# Redesigning a nanobody against a Paenibacillus spore coat protein

The target, a spore coat protein from Paenibacillus (possibly one domain of it): MNASQMQPLTAKELEYISDSVSNEEMLLKLTAAALAVSQNPNIQNVIQSQLGTHEQHINQLIQAMQQHQALAPTQAH

The starting nanobody, numbered sequentially like the target: QVQLVESGGGLVQPGRSLRLSCAASGYTYIIHYAAWYRQAPGKQRELVASIVNDGSTNYADSVKGRFTISRDNGKNTVYLQMNSLKPEDTAVYYCNVEARDYWGQGTQVTVSS

A model of the two together, with the target as the first chain:
Amino acid sequence: MNASQMQPLTAKELEYISDSVSNEEMLLKLTAAALAVSQNPNIQNVIQSQLGTHEQHINQLIQAMQQHQALAPTQAH
Amino acid sequence: QVQLVESGGGLVQPGRSLRLSCAASGYTYIIHYAAWYRQAPGKQRELVASIVNDGSTNYADSVKGRFTISRDNGKNTVYLQMNSLKPEDTAVYYCNVEARDYWGQGTQVTVSS
Repeated sequence: MNASQMQPLTAKELEYISDSVSNEEMLLKLTAAALAVSQNPNIQNVIQSQLGTHEQHINQLIQAMQQHQALAPTQAH
Repeated sequence: QVQLVESGGGLVQPGRSLRLSCAASGYTYIIHYAAWYRQAPGKQRELVASIVNDGSTNYADSVKGRFTISRDNGKNTVYLQMNSLKPEDTAVYYCNVEARDYWGQGTQVTVSS
């Protein structure tokens, strides 16, 4: 039987998610460098909050890709 | 939930080395940002070193060339190798994972003759 299953991510959706991960990883790297050179405690707190946001976004995007893997290709056709 | 346990501190003479470890448990994914901070008595907590998921590192000027941060993704463990220790390195060392505003008890490093 070819049961209808939840559709996996399209190639376009995977491309968007992959690009978003790359963008967030670059921002994480830049934000980490900014934190390391910051000397003002108030600015450091803001930068650290931004770091946490980028990490959260990366984890959410990876979870979306992992959910696609868990729904990995159903029977074609 | 995520828990952080720092270890490896101690009392050492100037010029010696210590290796700190931070074990993060409760994670089911790769740590993307990890850092070591230190706080000496009467001073504010300061960033010592950080590492991100692509291996890029940052160091405070006062420790460059002496300290090395590293990680083992398979065990969610972050390390700080501290060489050529100086009395001014005396502090409680804390690890920070995923930039959370969460601080454990830390591990005491004392560098004294």

All structures and binding outcomes here are computer predictions, not laboratory measurements.

1. The first mutant combines Tyr29→Gln in the nanobody's CDR1 loop with Asp54→Pro in CDR2. The starting design cannot be placed reliably on the target, so neither old residue has known partners. The predicted effect on binding is detrimental. The mutant has no dependable placement either, leaving no contacts to explain the result, and the starting design stays.

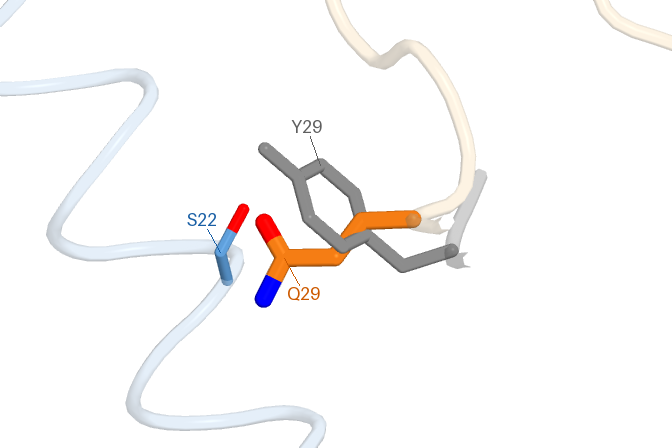
Tyr29→Gln near the target's Ser22, with the old binder laid onto the new pose, the old side chain in gray, the new one in orange and the target in blue. These views use one predicted model apiece and draw its polar contacts as dashes; only those that persist from model to model count as bonds in the text.

2. Next is Arg100→Asn in CDR3, again at a position with no assignable contacts. The prediction is favorable for binding, and this mutant becomes the best design so far. The nanobody now settles onto a helical surface, with Asn100 grazing the target's Gln48, Ser49 and Gly52. A short, neutral amide may fit this patch of small and polar residues more easily than a long, charged arginine.

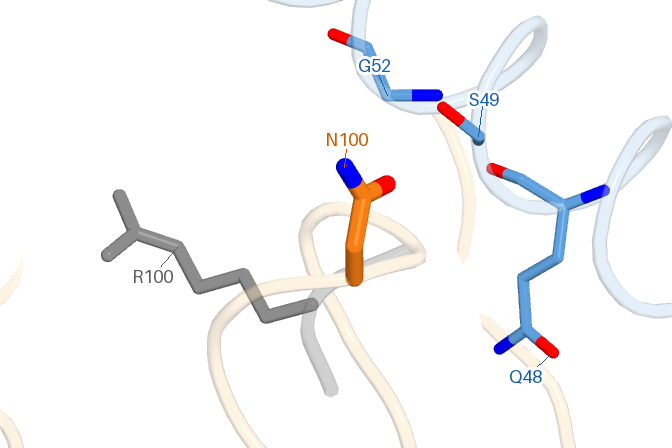
Arg100→Asn with the target's Gln48, Ser49 and Gly52.

3. Ile30→Thr changes a CDR1 residue that only brushes the target's Asn59. This mutant is predicted to bind about as well as the best design so far, and Ile30 is kept. Threonine makes the same faint contact. With so little of the side chain engaged, trading a hydrocarbon for a similarly branched polar group seems to matter little.

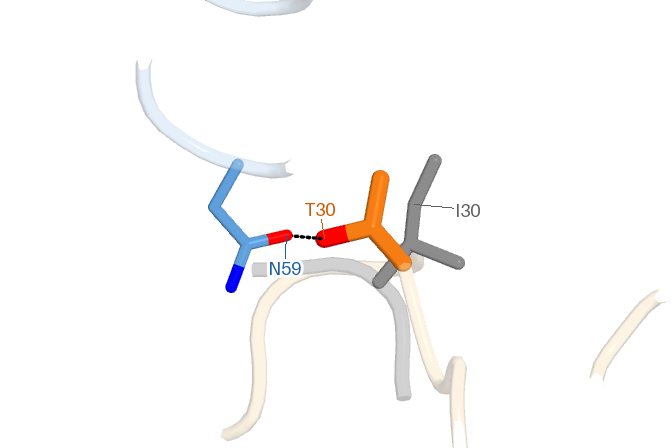
Ile30→Thr with the target's Asn59.

4. This mutant pairs Tyr33→Asn in CDR1 with Asn96→His in CDR3. Tyr33 rests against the target's Ala32 and Leu51 and hydrogen-bonds through its backbone to Glu55, while Asn96 lightly touches the target's Gln48. The predicted call is sharply reduced binding, and both substitutions are dropped. The nanobody no longer has a reliable pose. Removing an aromatic ring from a hydrophobic patch is a plausible cause, though the histidine could also contribute.

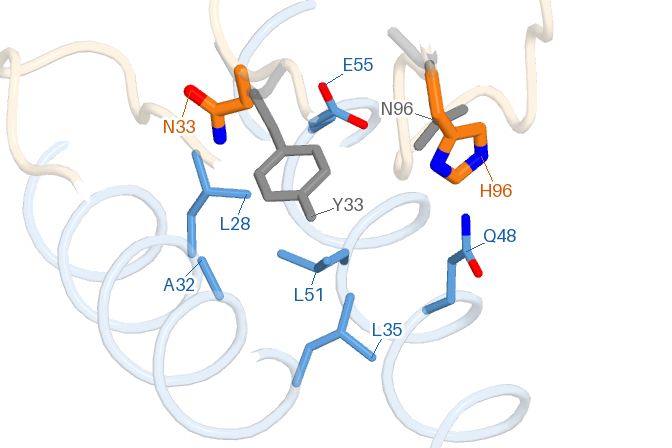
Tyr33→Asn and Asn96→His, laid onto the earlier design's pose, with target residues including Ala32, Gln48, Leu51 and Glu55.

5. His32→Leu in CDR1 comes with Glu98→Lys in CDR3. His32 packs against the target's Ile58 and hydrogen-bonds to Asn59, and Glu98 lies against the target's Glu55. After these substitutions the nanobody is predicted to bind tighter, and both carry forward. Leu32 sits on the target's Glu55 and Ile58, Lys98 just reaches Glu55, and the binder's Asn100 now packs against the target's Gln48. Leucine is a natural hydrophobic partner for isoleucine, and lysine removes a likely repulsion between two glutamates. Either or both could explain the gain.

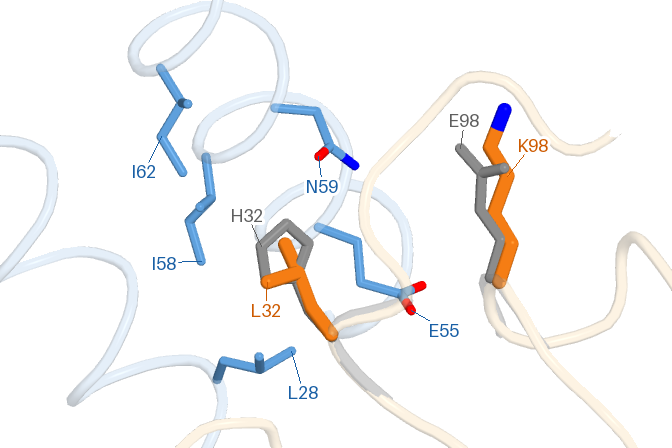
His32→Leu and Glu98→Lys with target residues including Glu55, Ile58 and Asn59.

6. Tyr33→Trp enlarges the ring that lies on the target's Ala32, Leu51 and Glu55. In the prediction, this mutant underperforms the best design so far, so tyrosine stays. Tryptophan keeps the target's Leu51 and reaches Leu35, but loses its packing on Ala32 and Glu55. In these surroundings, the bigger ring apparently cannot take up new surface without surrendering old.

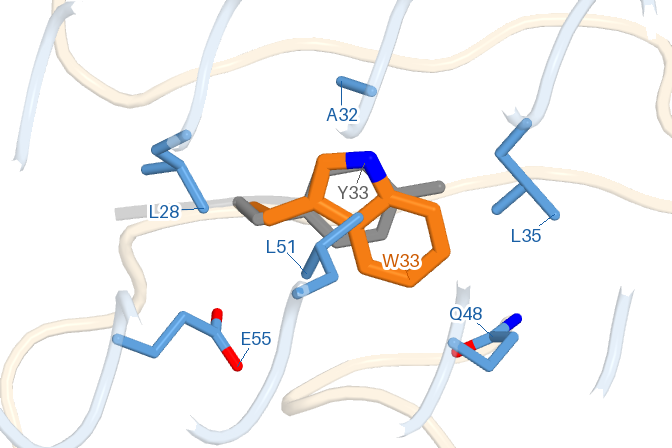
Tyr33→Trp with target residues including Ala32, Leu35, Leu51 and Glu55.

7. Ser56→Ala removes the hydroxyl from a CDR2 residue that leans on the target's Lys29. The computed effect on binding is neutral, and serine is retained. Alanine leans on the same lysine, which suggests that the hydroxyl adds little to this contact.

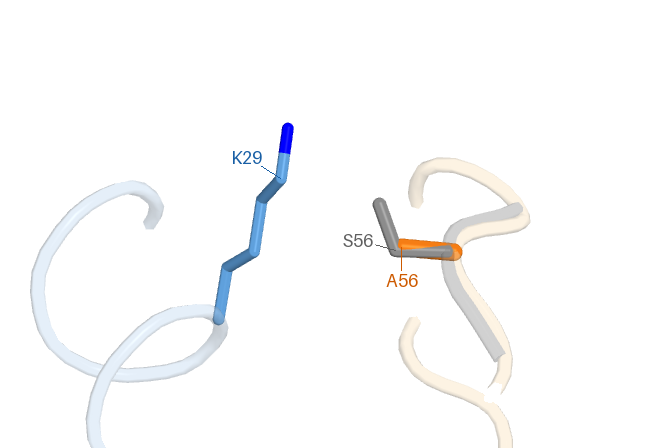
Ser56→Ala with the target's Lys29.

8. Here Asn58→Asp in CDR2 joins Lys98→Tyr in CDR3. Asn58 sits against the target's Ala33 and Ala36, and Lys98 skims the target's Glu55. The pair is predicted to be unfavorable for binding and is set aside. Both new residues keep the same partners, so the contacts alone do not explain the decline. Charge might: aspartate puts a carboxylate against nonpolar alanines, and tyrosine removes a positive charge near a glutamate.

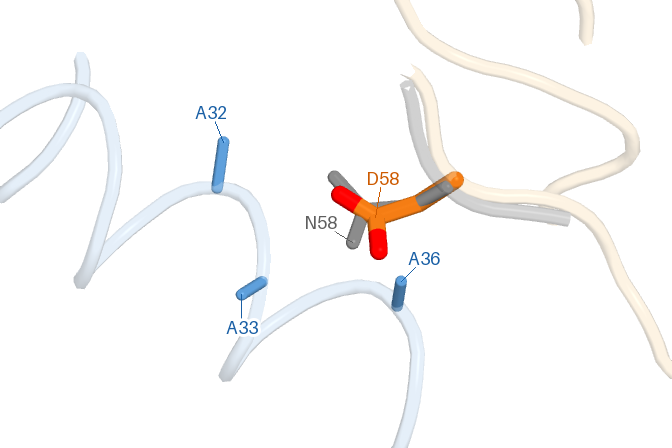
Asn58→Asp with the target's Ala32, Ala33 and Ala36.

9. This mutant combines Tyr33→Trp with Val52→Ile in CDR2. Tyr33 covers the target's Ala32, Leu51 and Glu55, while Val52 meets the target's Leu28 and Lys29. It probably binds better, according to the prediction, and becomes the best design so far. Trp33 now spans the target's Ala32, Leu35, Leu51 and Glu55, and Ile52 keeps valine's partners. CDR3 adjusts too: Asn96 hydrogen-bonds to the target's Gln48, Ala99 packs on that glutamine, and Asn100 leaves it to hydrogen-bond with the backbone of the target's Ser49. Since tryptophan alone fared worse in mutant 6, isoleucine makes the difference here, perhaps because its extra carbon helps seat the larger ring. What it would do beside tyrosine is untested.

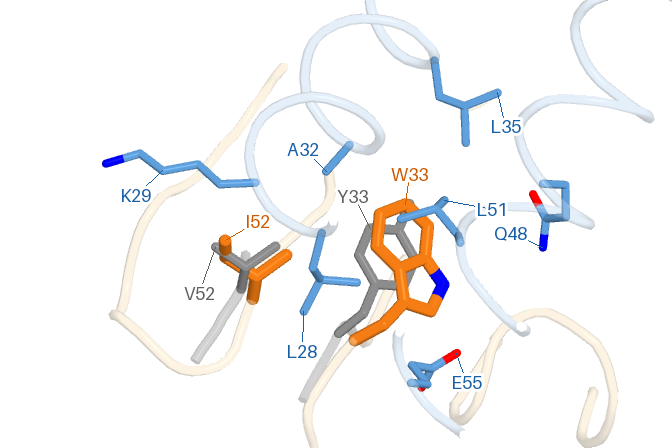
Tyr33→Trp and Val52→Ile with target residues including Leu28, Lys29, Ala32, Leu35, Leu51 and Glu55.

10. Lys98→Arg and Asn100→Asp both fall in CDR3. Lys98 now packs against the target's Glu55, and Asn100 rests on the target's Ser49 while bonding to its backbone. The predicted call is much weaker binding, so neither is adopted. Arg98 still meets Glu55, but Asp100 only grazes the target's Gln48 and Gly52, and the binder's Trp33 loses its packing on Glu55. Unlike asparagine, aspartate has no side-chain hydrogen to donate to a backbone carbonyl. That may explain the lost bond, although arginine's share of the decline is unknown.

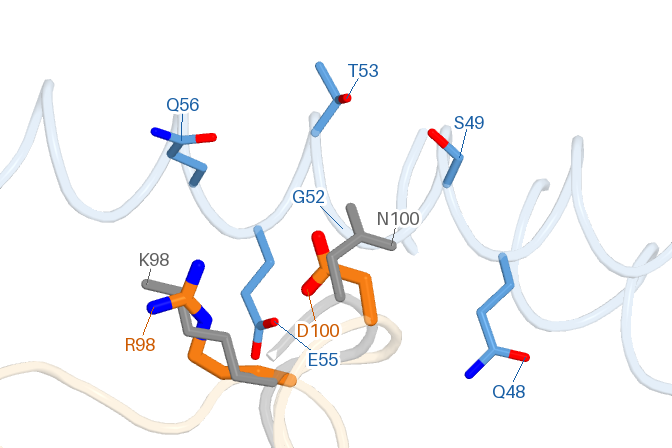
Lys98→Arg and Asn100→Asp with target residues including Gln48, Ser49, Gly52 and Glu55.

11. Ile30→Leu and Leu32→Met keep both CDR1 positions hydrophobic. Ile30 is in faint contact with the target's Asn59, and Leu32 lies on the target's Glu55 and Ile58. After the swap, the nanobody is expected to bind far more loosely, and the mutant is discarded. Leu30 brushes the target's Asn59 and Ile62, and Met32 adds Asn59 to leucine's partners, while the binder's Asn100 stops packing on the target's Ser49. The reshaped loop may shift the nanobody at CDR3's expense, but these modest changes do not readily explain so large a drop.

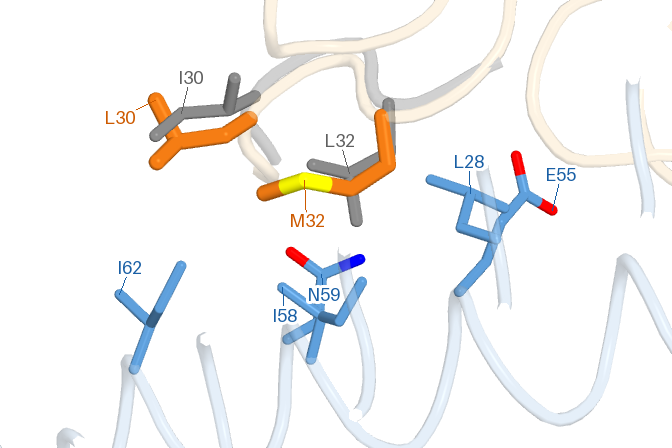
Leu32→Met and Ile30→Leu with target residues including Glu55, Ile58, Asn59 and Ile62.

12. Leu32→Asp, on its own, replaces the side chain packed against the target's Glu55 and Ile58. The mutant falls far short of the best design so far in predicted binding, and leucine stays. No trustworthy pose remains. Aspartate probably suits neither neighbor, offering little hydrophobic surface to the isoleucine and bringing a like charge close to the glutamate.

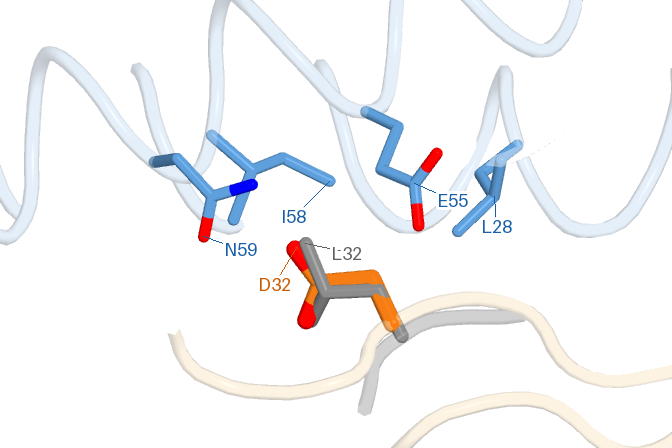
Leu32→Asp with the target's Leu28, Glu55, Ile58 and Asn59.

13. Ser56→Gly and Asn100→Gly remove side chains from CDR2 and CDR3. Ser56 now only skims the target's Lys29, while Asn100 packs and hydrogen-bonds at the target's Ser49. The predicted effect is strongly detrimental, and both are left behind. Neither glycine holds a steady contact. CDR1 gains backbone hydrogen bonds from Ile30 to the target's Asn59 and from Leu32 to Glu55, and Ile30 packs on the target's Ile62. However, Trp33 comes off the target's Ala32 and Glu55, and the binder's Asn53 loses its hydrogen bond to the target's Glu25. Losing the Asn100 contact, or making the loops more flexible, may let the nanobody slip.

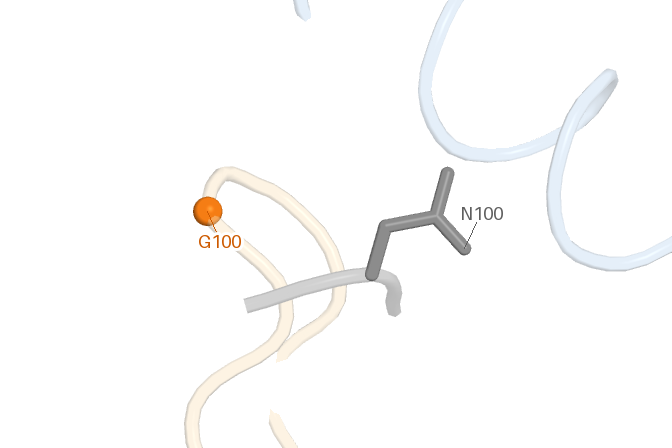
Asn100→Gly, with the old binder laid onto the new pose and no target residue close enough to be drawn.

14. Tyr29→Gly accompanies Leu32→Arg in CDR1. Tyr29 lies against the target's Asn59, and Leu32 against Glu55 and Ile58. The prediction is very unfavorable for binding, and the best design so far stands. The mutant cannot be placed with any confidence. Arginine might seem a good partner for the target's Glu55, but it could be too long and polar beside Ile58. The missing tyrosine ring may matter as well.

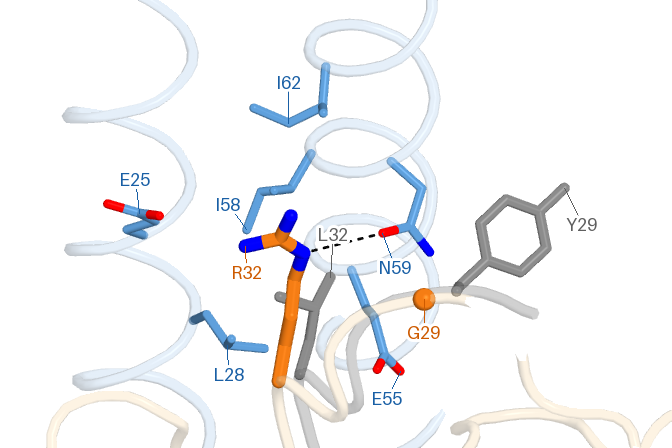
Leu32→Arg and Tyr29→Gly with target residues including Glu55, Ile58 and Asn59.

15. This mutant carries Leu32→Gly and Asn96→Lys, replacing the leucine on the target's Glu55 and Ile58 and the asparagine that hydrogen-bonds to its Gln48. It is predicted to bind much worse and is not kept. Gly32 only grazes the target's Leu28 and Glu55, and Lys96 scarcely reaches Gln48. The binder's Trp33 gains a backbone hydrogen bond to the target's Glu55 but stops packing on it and on Ala32. The salt bridge from the binder's Asp54 to the target's Lys29 also goes. Weakening two separate footholds probably unsettles the wider interface.

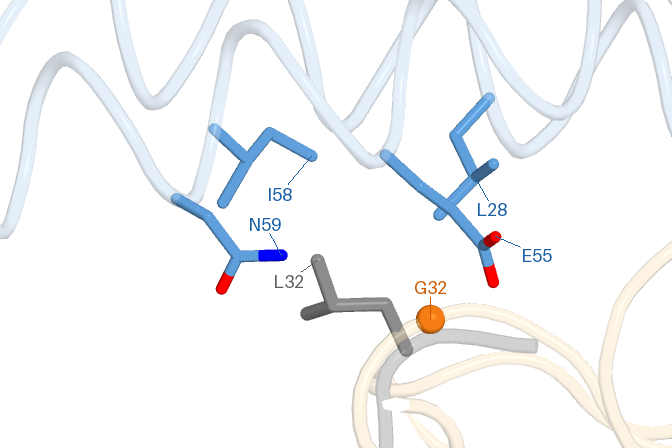
Leu32→Gly with the target's Leu28, Glu55, Ile58 and Asn59.

16. Leu32→Arg now comes with Asn100→Tyr, putting larger residues where leucine meets the target's Glu55 and Ile58 and asparagine bonds to its Ser49. The predicted call is a steep fall in binding, so both are rejected. Again no reliable pose emerges. Arg32 is common to this mutant and mutant 14, which makes it a suspect, but a bulky tyrosine could also crowd the surface around the target's Ser49.

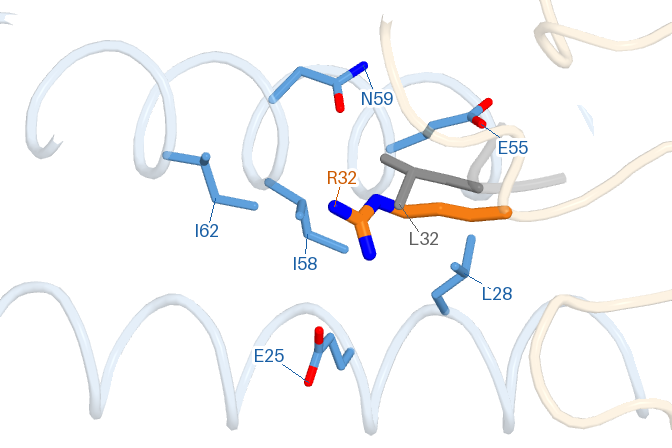
Leu32→Arg with target residues including Leu28, Glu55, Ile58 and Asn59.

17. Trp33→His is paired with Asn100→Asp. Trp33 stretches across the target's Ala32, Leu35, Leu51 and Glu55, and Asn100 engages the target's Ser49. After these substitutions, modelled binding is far looser, and neither goes forward. His33 keeps Leu51 and Glu55, adding a backbone hydrogen bond to the latter, but misses Ala32 and Leu35. Asp100 merely brushes the target's Gln48 and Ser49. The binder's Lys98 and Ala99 lose their packing on the target's Glu55 and Gln48, respectively, while Ile30 gains a backbone bond to the target's Asn59 and packing on Ile62. Those gains apparently cannot offset a smaller ring and a loosened CDR3.

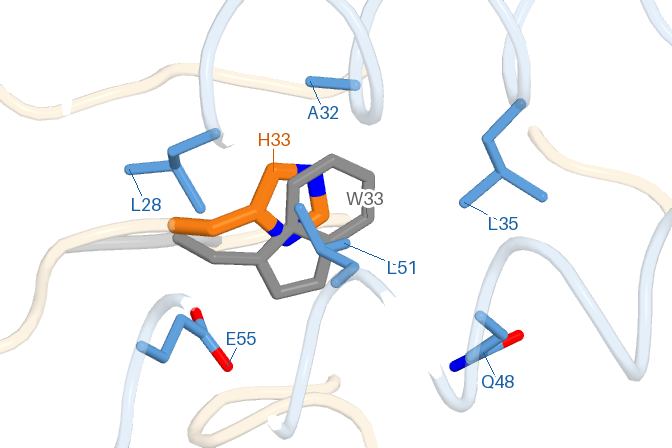
Trp33→His with target residues including Ala32, Leu35, Leu51 and Glu55.

18. Tyr29→Leu and Leu32→Asp alter the CDR1 residues that touch, respectively, the target's Asn59 and its Glu55 and Ile58. This mutant trails the best design so far by a wide predicted margin and is dropped. Leu29 finds no lasting partner, and Asp32 loses Ile58 while staying against Glu55. The binder's Trp33 adds a backbone hydrogen bond to that target glutamate. Asp32 was very costly alone in mutant 12, so it could account for this result, leaving the effect of Leu29 unclear.

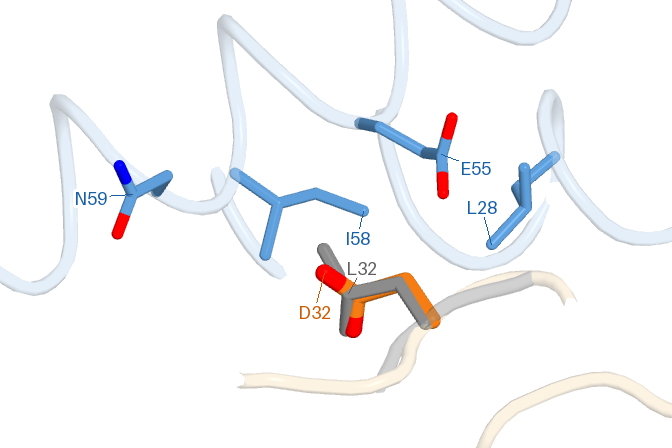
Leu32→Asp with the target's Leu28, Glu55, Ile58 and Asn59.

19. Tyr29→Met and Asn100→Lys replace the ring on the target's Asn59 and the amide bonded to the backbone of its Ser49. The predicted effect on binding is detrimental, and the best design so far is unchanged. Met29 still packs on Asn59, while Lys100 lies along the target's Ser49 and Gly52 and hydrogen-bonds to Thr53. The binder's Asn58 picks up the target's Ala33, but Lys98 loses its packing on the target's Glu55. The new hydrogen bond may be a poor trade for the old one, though methionine could share responsibility.

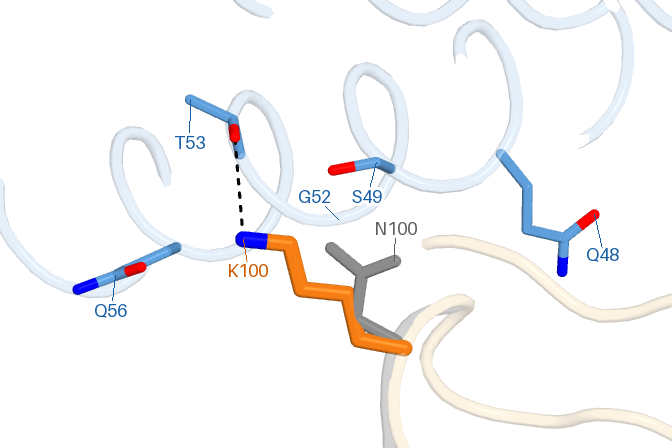
Asn100→Lys with target residues including Ser49, Gly52 and Thr53.

The best design overall is mutant 9, which differs from the start by His32→Leu, Tyr33→Trp, Val52→Ile, Glu98→Lys and Arg100→Asn. It is predicted to bind far better than the starting nanobody, with moderate confidence in the modelled interface.

Its sequence is: QVQLVESGGGLVQPGRSLRLSCAASGYTYIILWAAWYRQAPGKQRELVASIINDGSTNYADSVKGRFTISRDNGKNTVYLQMNSLKPEDTAVYYCNVKANDYWGQGTQVTVSS

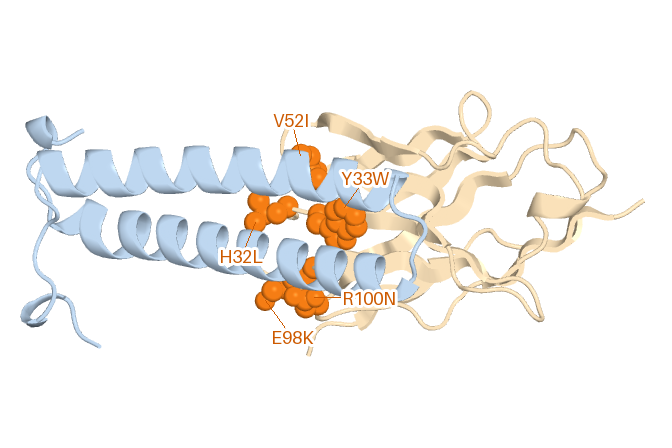
The whole final complex, with the target in pale blue, the binder in pale orange and the side chains that differ from the start as orange spheres.

So what does this target want from a binder? The predictions favor hydrophobic side chains fitted closely to its helices. Tryptophan at binder position 33 covers the target's Ala32, Leu35, Leu51 and Glu55, but its advantage appears only with isoleucine at binder position 52, against the target's Leu28 and Lys29. At binder position 32, leucine is the preferred partner for the target's Ile58 and Glu55.

Around that core, the predictions favor neutral amides at binder positions 96 and 100, bonding to the target's Gln48 and the backbone of Ser49. The small Ala99 fits against the target's Gln48 and Leu51 and makes backbone hydrogen bonds to Gln48 and Glu55. Lysine at binder position 98 complements the target's Glu55, though its benefit is never isolated and the mutant with arginine there fares badly.

Other contacts look worth preserving, although none is tested alone. In the loops, Tyr29 meets the target's Asn59, Asn53 bonds to Glu25, Asp54 pairs with Lys29, and Asn58 rests on Ala36. From the framework, Tyr37 bonds to the target's Gln48, Gln44 touches Pro41, and Leu47 packs on Leu35 and Ala36. The binder's edge allows some freedom, accepting threonine at position 30 or alanine at 56.

The clearest things the predictions disfavor are aspartate at binder position 32 and arginine at 100. With less certainty, because the substitutions come in pairs, they also argue against arginine, glycine or methionine at 32, smaller polar residues at 33, and the other replacements tried for either CDR3 asparagine. New contacts at the rim do not appear to make up for disturbing these positions.